# Side-chain swaps in a minibinder against an ArsR/SmtB family transcription factor

The target is an ArsR/SmtB family transcription factor from Clostridium algidicarnis.

Target sequence: MNFIDKLINYFKLLSDETRLRIMVLLFHNEFCVCQICGITGISQPNVSKHLARLRDMGLVKDERKEQYTFYSLNIKDKLFENILEDIVTSVNDYPTLKSDKEKSKAAAKYIELTSMH

Starting binder sequence: GYDDERFRRLVAWSGGDVLADLVAARGLSYEEAAERVAREIRSPALAERFLENVRRRARRGRRPLPPDDPVTPEQARALERRFLRRVREIERQ

Structure prediction before any mutation:
Amino acid sequence: MNFIDKLINYFKLLSDETRLRIMVLLFHNEFCVCQICGITGISQPNVSKHLARLRDMGLVKDERKEQYTFYSLNIKDKLFENILEDIVTSVNDYPTLKSDKEKSKAAAKYIELTSMH
Amino acid sequence: GYDDERFRRLVAWSGGDVLADLVAARGLSYEEAAERVAREIRSPALAERFLENVRRRARRGRRPLPPDDPVTPEQARALERRFLRRVREIERQ
Repeated sequence: MNFIDKLINYFKLLSDETRLRIMVLLFHNEFCVCQICGITGISQPNVSKHLARLRDMGLVKDERKEQYTFYSLNIKDKLFENILEDIVTSVNDYPTLKSDKEKSKAAAKYIELTSMH
Repeated sequence: GYDDERFRRLVAWSGGDVLADLVAARGLSYEEAAERVAREIRSPALAERFLENVRRRARRGRRPLPPDDPVTPEQARALERRFLRRVREIERQ
């Protein structure tokens, strides 16, 4: 296996704004497509296309929970995870990423249909 | 292991927000805020990892930005308690 090609591919993945935003959101929390669309304002076909690509590359996993499919990060490469961590710790420096993080707090509430107890 | 990755991700996502709120609300330095939080982490290994993360960010010039809105001491304590509750969940694993 060629390690340099793998590293280059990680940067190519991160060079797309939609994929970057999705990966940053999924770093800590799982979300369904509708939540990602609501948070980012990106169209559902576009979000679904990028999630499918990330899943095919083994970088996200999906899990059915009732009527929704939730996505979470599935990153096993330590270097790639370190790069994402540095971006995540700096999200407040970038207005788009900061807005996504703030909106994600409300999106989690929209999924909870639990009792008040 | 898995708990180590959970802690690392928790710190990356919310550790900076906790520090920024404490600095803003209580007039602490970032170093003082980090030491305050680390003293409340019961696992010595996780407390050291938290401090190492803070030191690494400082060396890289990546101190957390101040909050946009004013933060009361009560709000800062609430965020700190929520963060520490998550840490305690990891410590039980």

All structures and effects on binding described here are computational predictions, not measurements.

## E5→R, R57→M and R86→Q

With these swaps in place, the binder is predicted to far outbind the starting sequence. In helix 1, E5 sits near the like-charged target E81, whereas R5 packs against it, plausibly relieving repulsion. M57 in helix 3 keeps the contact with target T89, and Q86 in helix 4 adds a hydrogen bond to target H28. Their individual shares are unresolved, and all three enter the parent sequence.

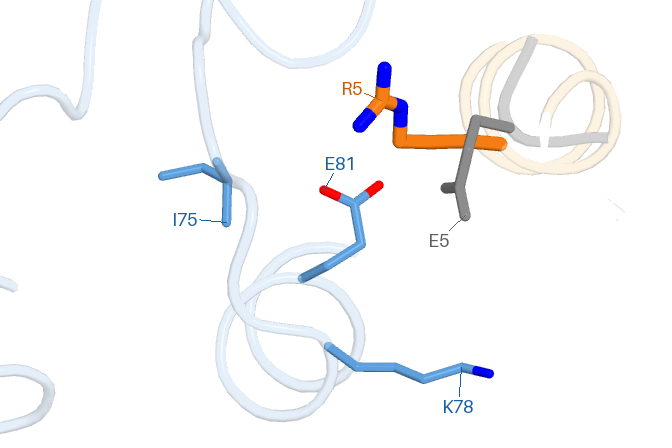
E5→R near target I75, K78 and E81, with the old side chain gray, the new one orange and target residues blue. Dashes in these pictures mark polar contacts in a single prediction; the text goes by what most predictions agree on, which may be fewer bonds.

## R9→H, A12→M and W13→M

Predicted association deteriorates sharply, with no reliable binding pose. In the parent sequence, R9 touches target F27 and pairs with E81, while A12 lies against target V88. W13 packs against target V24, L25, H28, V88 and K101, a broad surface that methionine probably cannot cover. The variant is dropped.

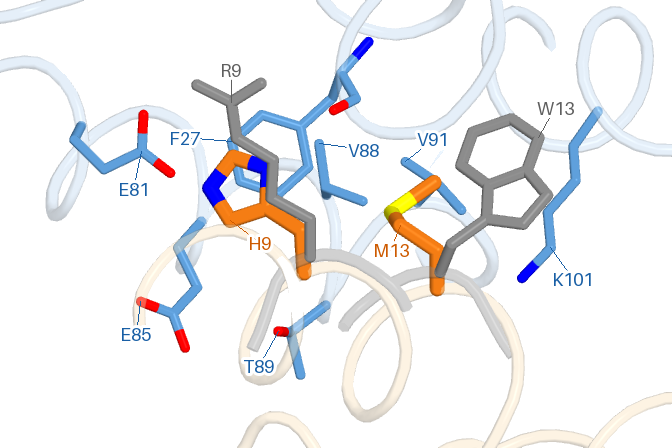
W13→M and R9→H overlaid on the parent pose, near target F27, E81, V88 and K101.

## W13→Y, P67→D and V71→A

The model suggests that these swaps severely hinder recognition, leaving the pose uncertain. Binder loop residues P67 and V71 have no stable target contacts, so suspicion falls on W13, whose large indole ring tyrosine may replace poorly. None is kept.

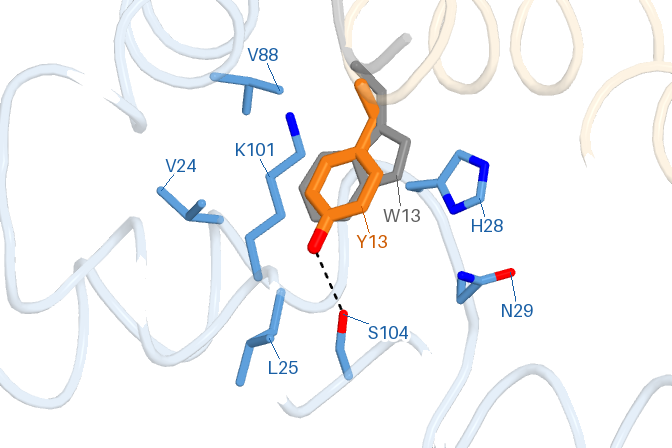
W13→Y near target V24, L25, H28, V88 and K101.

## R8→P, A12→Q and L65→I

Computationally, this variant binds far less favorably than the parent sequence and has no dependable pose. R8 normally hydrogen-bonds to target N82 and forms a salt bridge with E85. Proline can do neither and may distort helix 1. The step, which also enlarges A12 and reshapes the loop side chain touching target N92, is discarded.

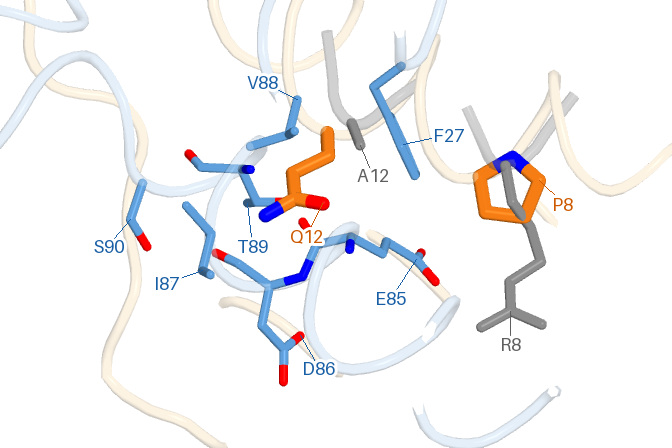
A12→Q and R8→P overlaid on the parent pose, near target F27, E85 and V88.

## R5→A and Q86→T

If these swaps were made, binding would probably be compromised. The shorter side chains lose the contacts of R5 with target E81 and of Q86 with target H28. A new salt bridge from R8 to target E81 apparently does not compensate, so the parent sequence stays.

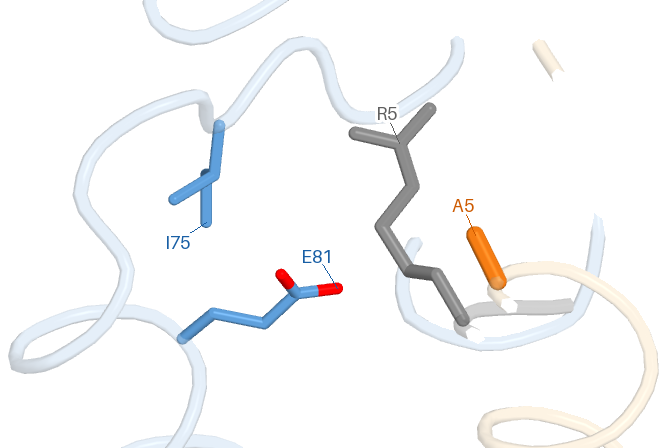
R5→A near target I75 and E81.

## R6→A, A12→P and R62→D

With these swaps, the binder is predicted to fall far short of the parent sequence, without a trustworthy pose. R6 has no steady target contact, but proline at position 12 could break helix 1. In the binder loop, aspartate puts a like charge where R62 pairs with target D86. The set is rejected.

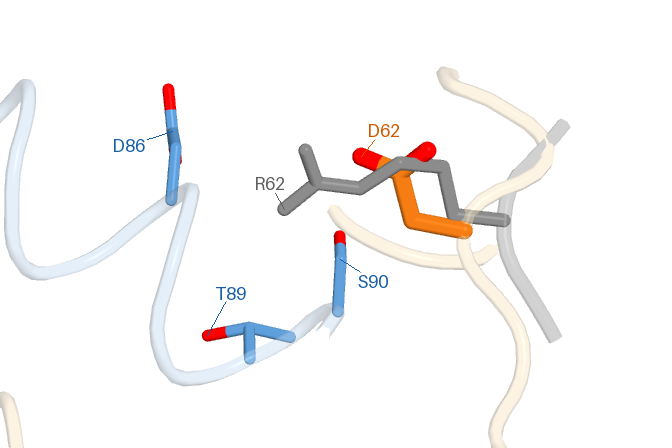
R62→D overlaid on the parent pose, near target D86, T89 and S90.

## L10→M, A12→G and R62→K

Modelled association weakens greatly, and no clear pose emerges. L10 normally rests against target H28. Glycine removes the methyl group facing target V88 and may loosen helix 1, while lysine retains the charge that pairs with target D86. The cause is not isolated, and the parent sequence is retained.

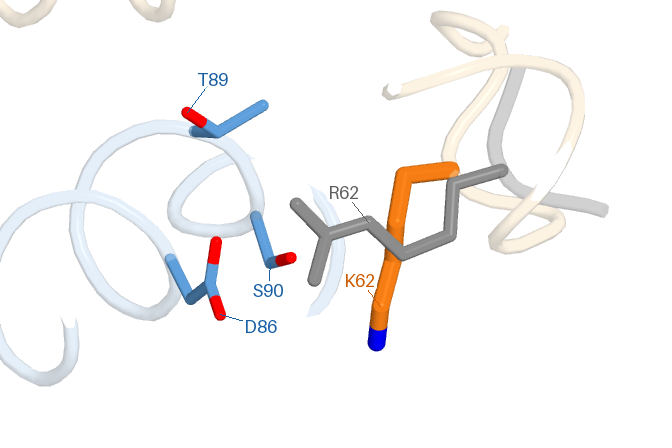
R62→K overlaid on the parent pose, near target D86, T89 and S90.

## W13→Y, R62→H and Q86→L

The model indicates severely impaired recognition and cannot place the binder reliably. Histidine is a poor salt-bridge partner for target D86, and leucine cannot hydrogen-bond to target H28. Still, a second large loss involving Y13, with different accompanying swaps, points toward a need for tryptophan. Nothing is carried forward.

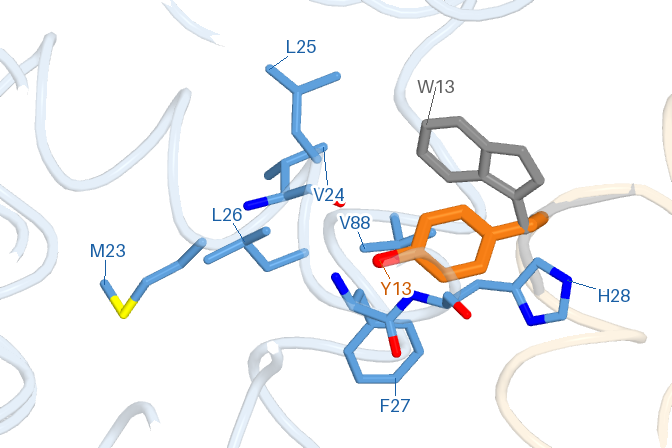
W13→Y overlaid on the parent pose, near target V24, L25, H28 and V88.

## R8→H and R9→T

This variant is computed to bind much worse than the parent sequence, with an unresolved pose. The two helix 1 arginines form salt bridges with target E85 and E81, respectively. Shorter, largely neutral replacements probably cannot serve this acidic patch, and both arginines stay.

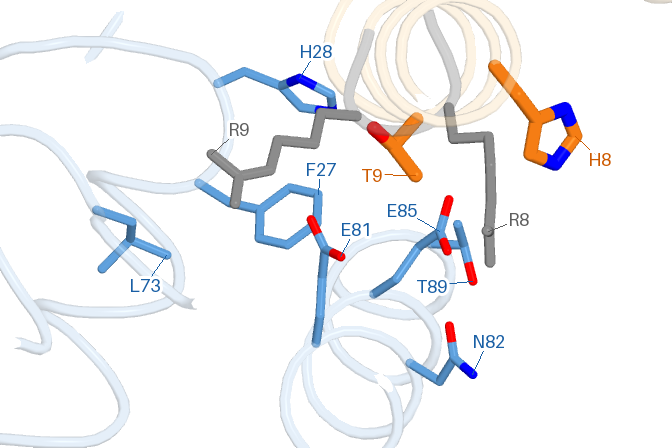
R9→T and R8→H near target F27, E81, N82 and E85.

## R5→W and R62→H

These swaps would probably weaken binding. W5 packs against target F27 as well as E81, and H62 trades the salt bridge to target D86 for a hydrogen bond to S90. R9 also loses its pairing with target E81, and W13 its contact with target L25. Aromatic packing seems not to offset these losses, so neither swap is kept.

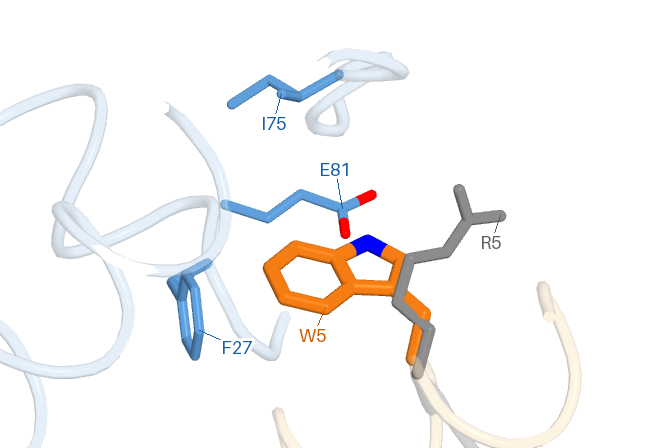
R5→W near target F27, I75 and E81.

## N53→F, L65→Q and L79→E

With these swaps in place, the binder is predicted to outbind the parent sequence. In helix 3, N53 only grazes target E85, whereas F53 packs against target T89. Q65 preserves the loop's packing on target N92 and adds hydrogen bonds to its backbone and to K98. E79 in helix 4 gains a salt bridge with target K105. Any of these could contribute, and this variant becomes the parent sequence.

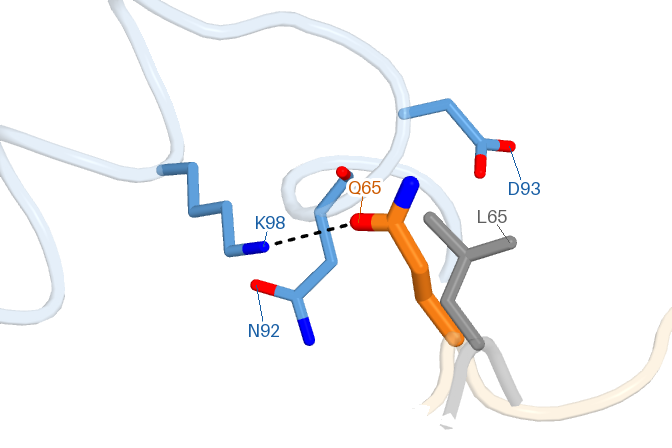
L65→Q near target N92, D93 and K98.

## A12→V, R60→G and R62→V

Predicted association deteriorates. V12 packs against target F27, E85 and V88, which alanine only brushes, but W13 loses target L25 and R8 loses target N82, suggesting that the added bulk shifts helix 1. G60 gives up a salt bridge to target D86, and V62 forfeits hydrogen bonds to target T89 and S90. The swaps are dropped.

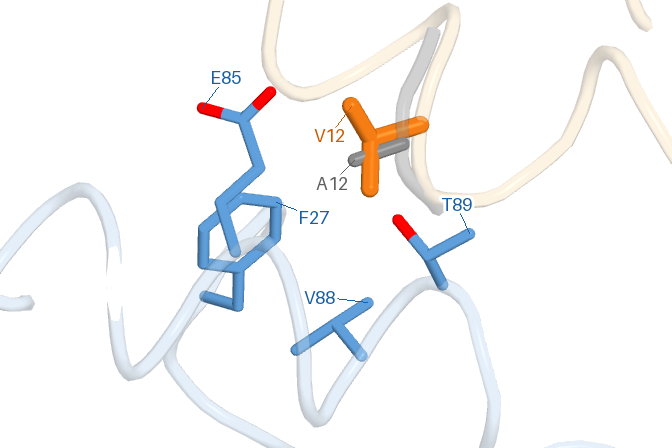
A12→V near target F27, E85, V88 and T89.

## R62→V, E79→L and Q86→D

The model suggests that recognition is essentially unaffected. Yet the binder loses polar contacts from R62 to target T89 and S90, from E79 to target K105, and from Q86 to target H28. These appear dispensable here, which makes A12→V or R60→G the likelier cause of the preceding decline. The parent sequence is unchanged.

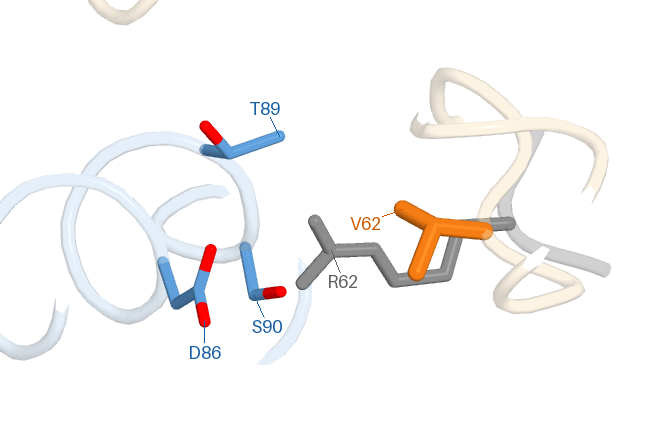
R62→V near target D86, T89 and S90.

## W13→D and Y30→P

Computationally, this variant compares very poorly with the parent sequence and lacks a credible pose. Aspartate places a small, charged group at the largely nonpolar patch around target V24, L25 and V88. Y30 has no stable target contact, although proline could disturb binder helix 2. Both swaps are rejected.

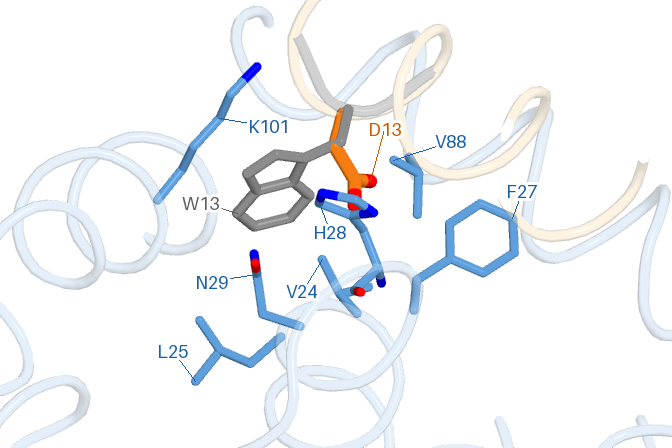
W13→D overlaid on the parent pose, near target V24, L25, H28 and V88.

## R5→Q, A12→N and D68→E

Binding would probably suffer with these swaps. Q5 only skims target I75 and E81, where R5 makes a backbone hydrogen bond and packs, respectively. E68 preserves the loop's salt bridge to target K98. N12 gains a hydrogen bond to target E85, but the same R8 and W13 contacts disappear as with valine, again suggesting crowding. None is adopted.

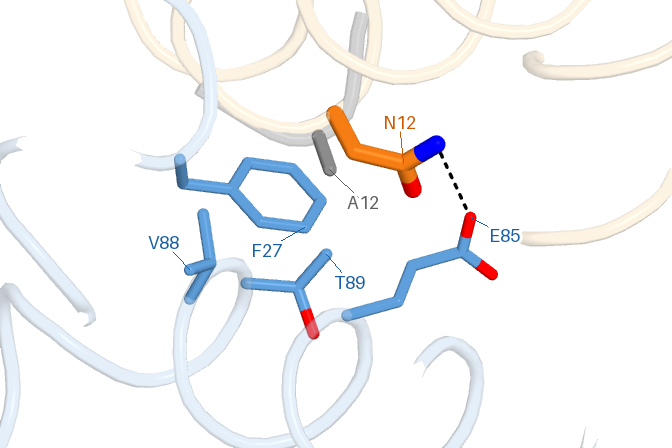
A12→N near target F27, E85, V88 and T89.

## R6→A and L46→M

With these swaps, the binder is expected to outbind the parent sequence. Neither position 6 in helix 1 nor position 46 in helix 3 holds a steady target contact before or after. R9 gains a hydrogen bond to the backbone of target F27, but the contacts do not explain how the swaps produce it. Both join the parent sequence.

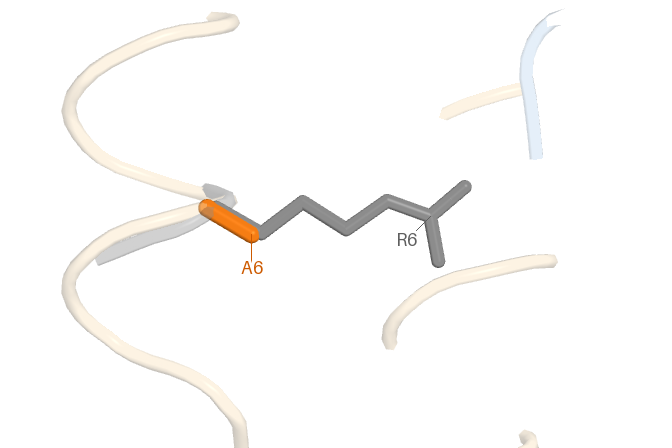
R6→A, with no target residue close enough to be drawn.

## L10→F and D17→Y

Modelled association drops steeply, leaving no well-defined pose. D17 in helix 1 hydrogen-bonds to target N92 and pairs with K101, despite the nearby acidic E102. Tyrosine removes that charge, and phenylalanine at position 10 may crowd target H28. The pair is discarded.

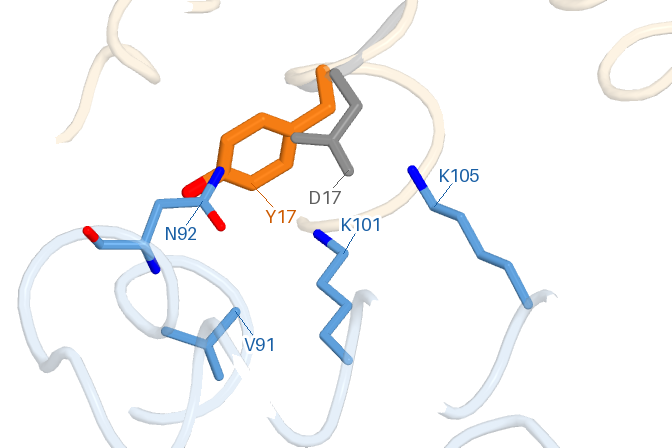
D17→Y overlaid on the parent pose, near target V91, N92, K101 and K105.

## R8→T, L10→Y and W13→D

The model suggests a major loss of recognition, with no convincing pose. The swaps remove the charge that pairs with target E85, add bulk beside target H28 and strip away the tryptophan ring. Each position has featured in earlier large losses, and the parent sequence stands.

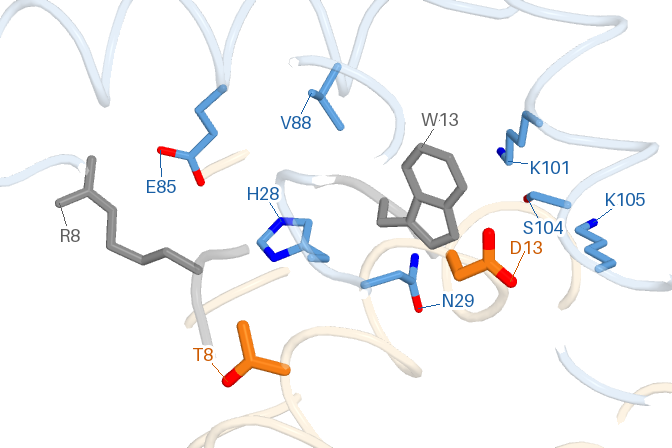
W13→D and R8→T near target H28, E85, V88 and K101.

## The resulting binder

The best design carries E5→R, R6→A, L46→M, N53→F, R57→M, L65→Q, L79→E and R86→Q. It is predicted to bind far better than the starting sequence, through a confidently modelled interface.

Final binder sequence: GYDDRAFRRLVAWSGGDVLADLVAARGLSYEEAAERVAREIRSPAMAERFLEFVRRMARRGRRPQPPDDPVTPEQARAEERRFLRQVREIERQ

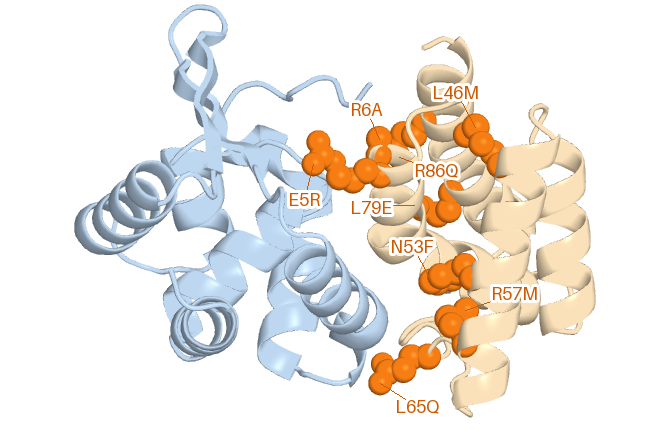
The final complex, with the target pale blue, the binder pale orange and side chains that differ from the start as orange spheres.

## What the predictions favor

Binder helix 1 appears to carry the interface, although every step combines swaps and so no single position is proven essential. The predictions favor tryptophan at position 13, against target V24, L25, H28, V88 and K101. They also favor arginines at 5, 8 and 9 facing the acidic patch of target E81 and E85, leucine at 10 against target H28, and aspartate at 17 for target N92 and K101. Position 12 does best as alanine: every variant with a larger residue, glycine or proline there is predicted to bind worse.

Beyond helix 1, the preferred design places nonpolar F53 and M57 on target T89 and pairs R56 and R60 with target E85 and D86. Its loop offers Q65 to target N92 and K98, and acidic D68 to target K98. Binder positions 62, 79 and 86 look more tolerant.

The predictions argue against replacing W13, removing positive charge opposite target E81 and E85, adding bulk at binder positions 10 or 12, and putting proline in the binder's helices.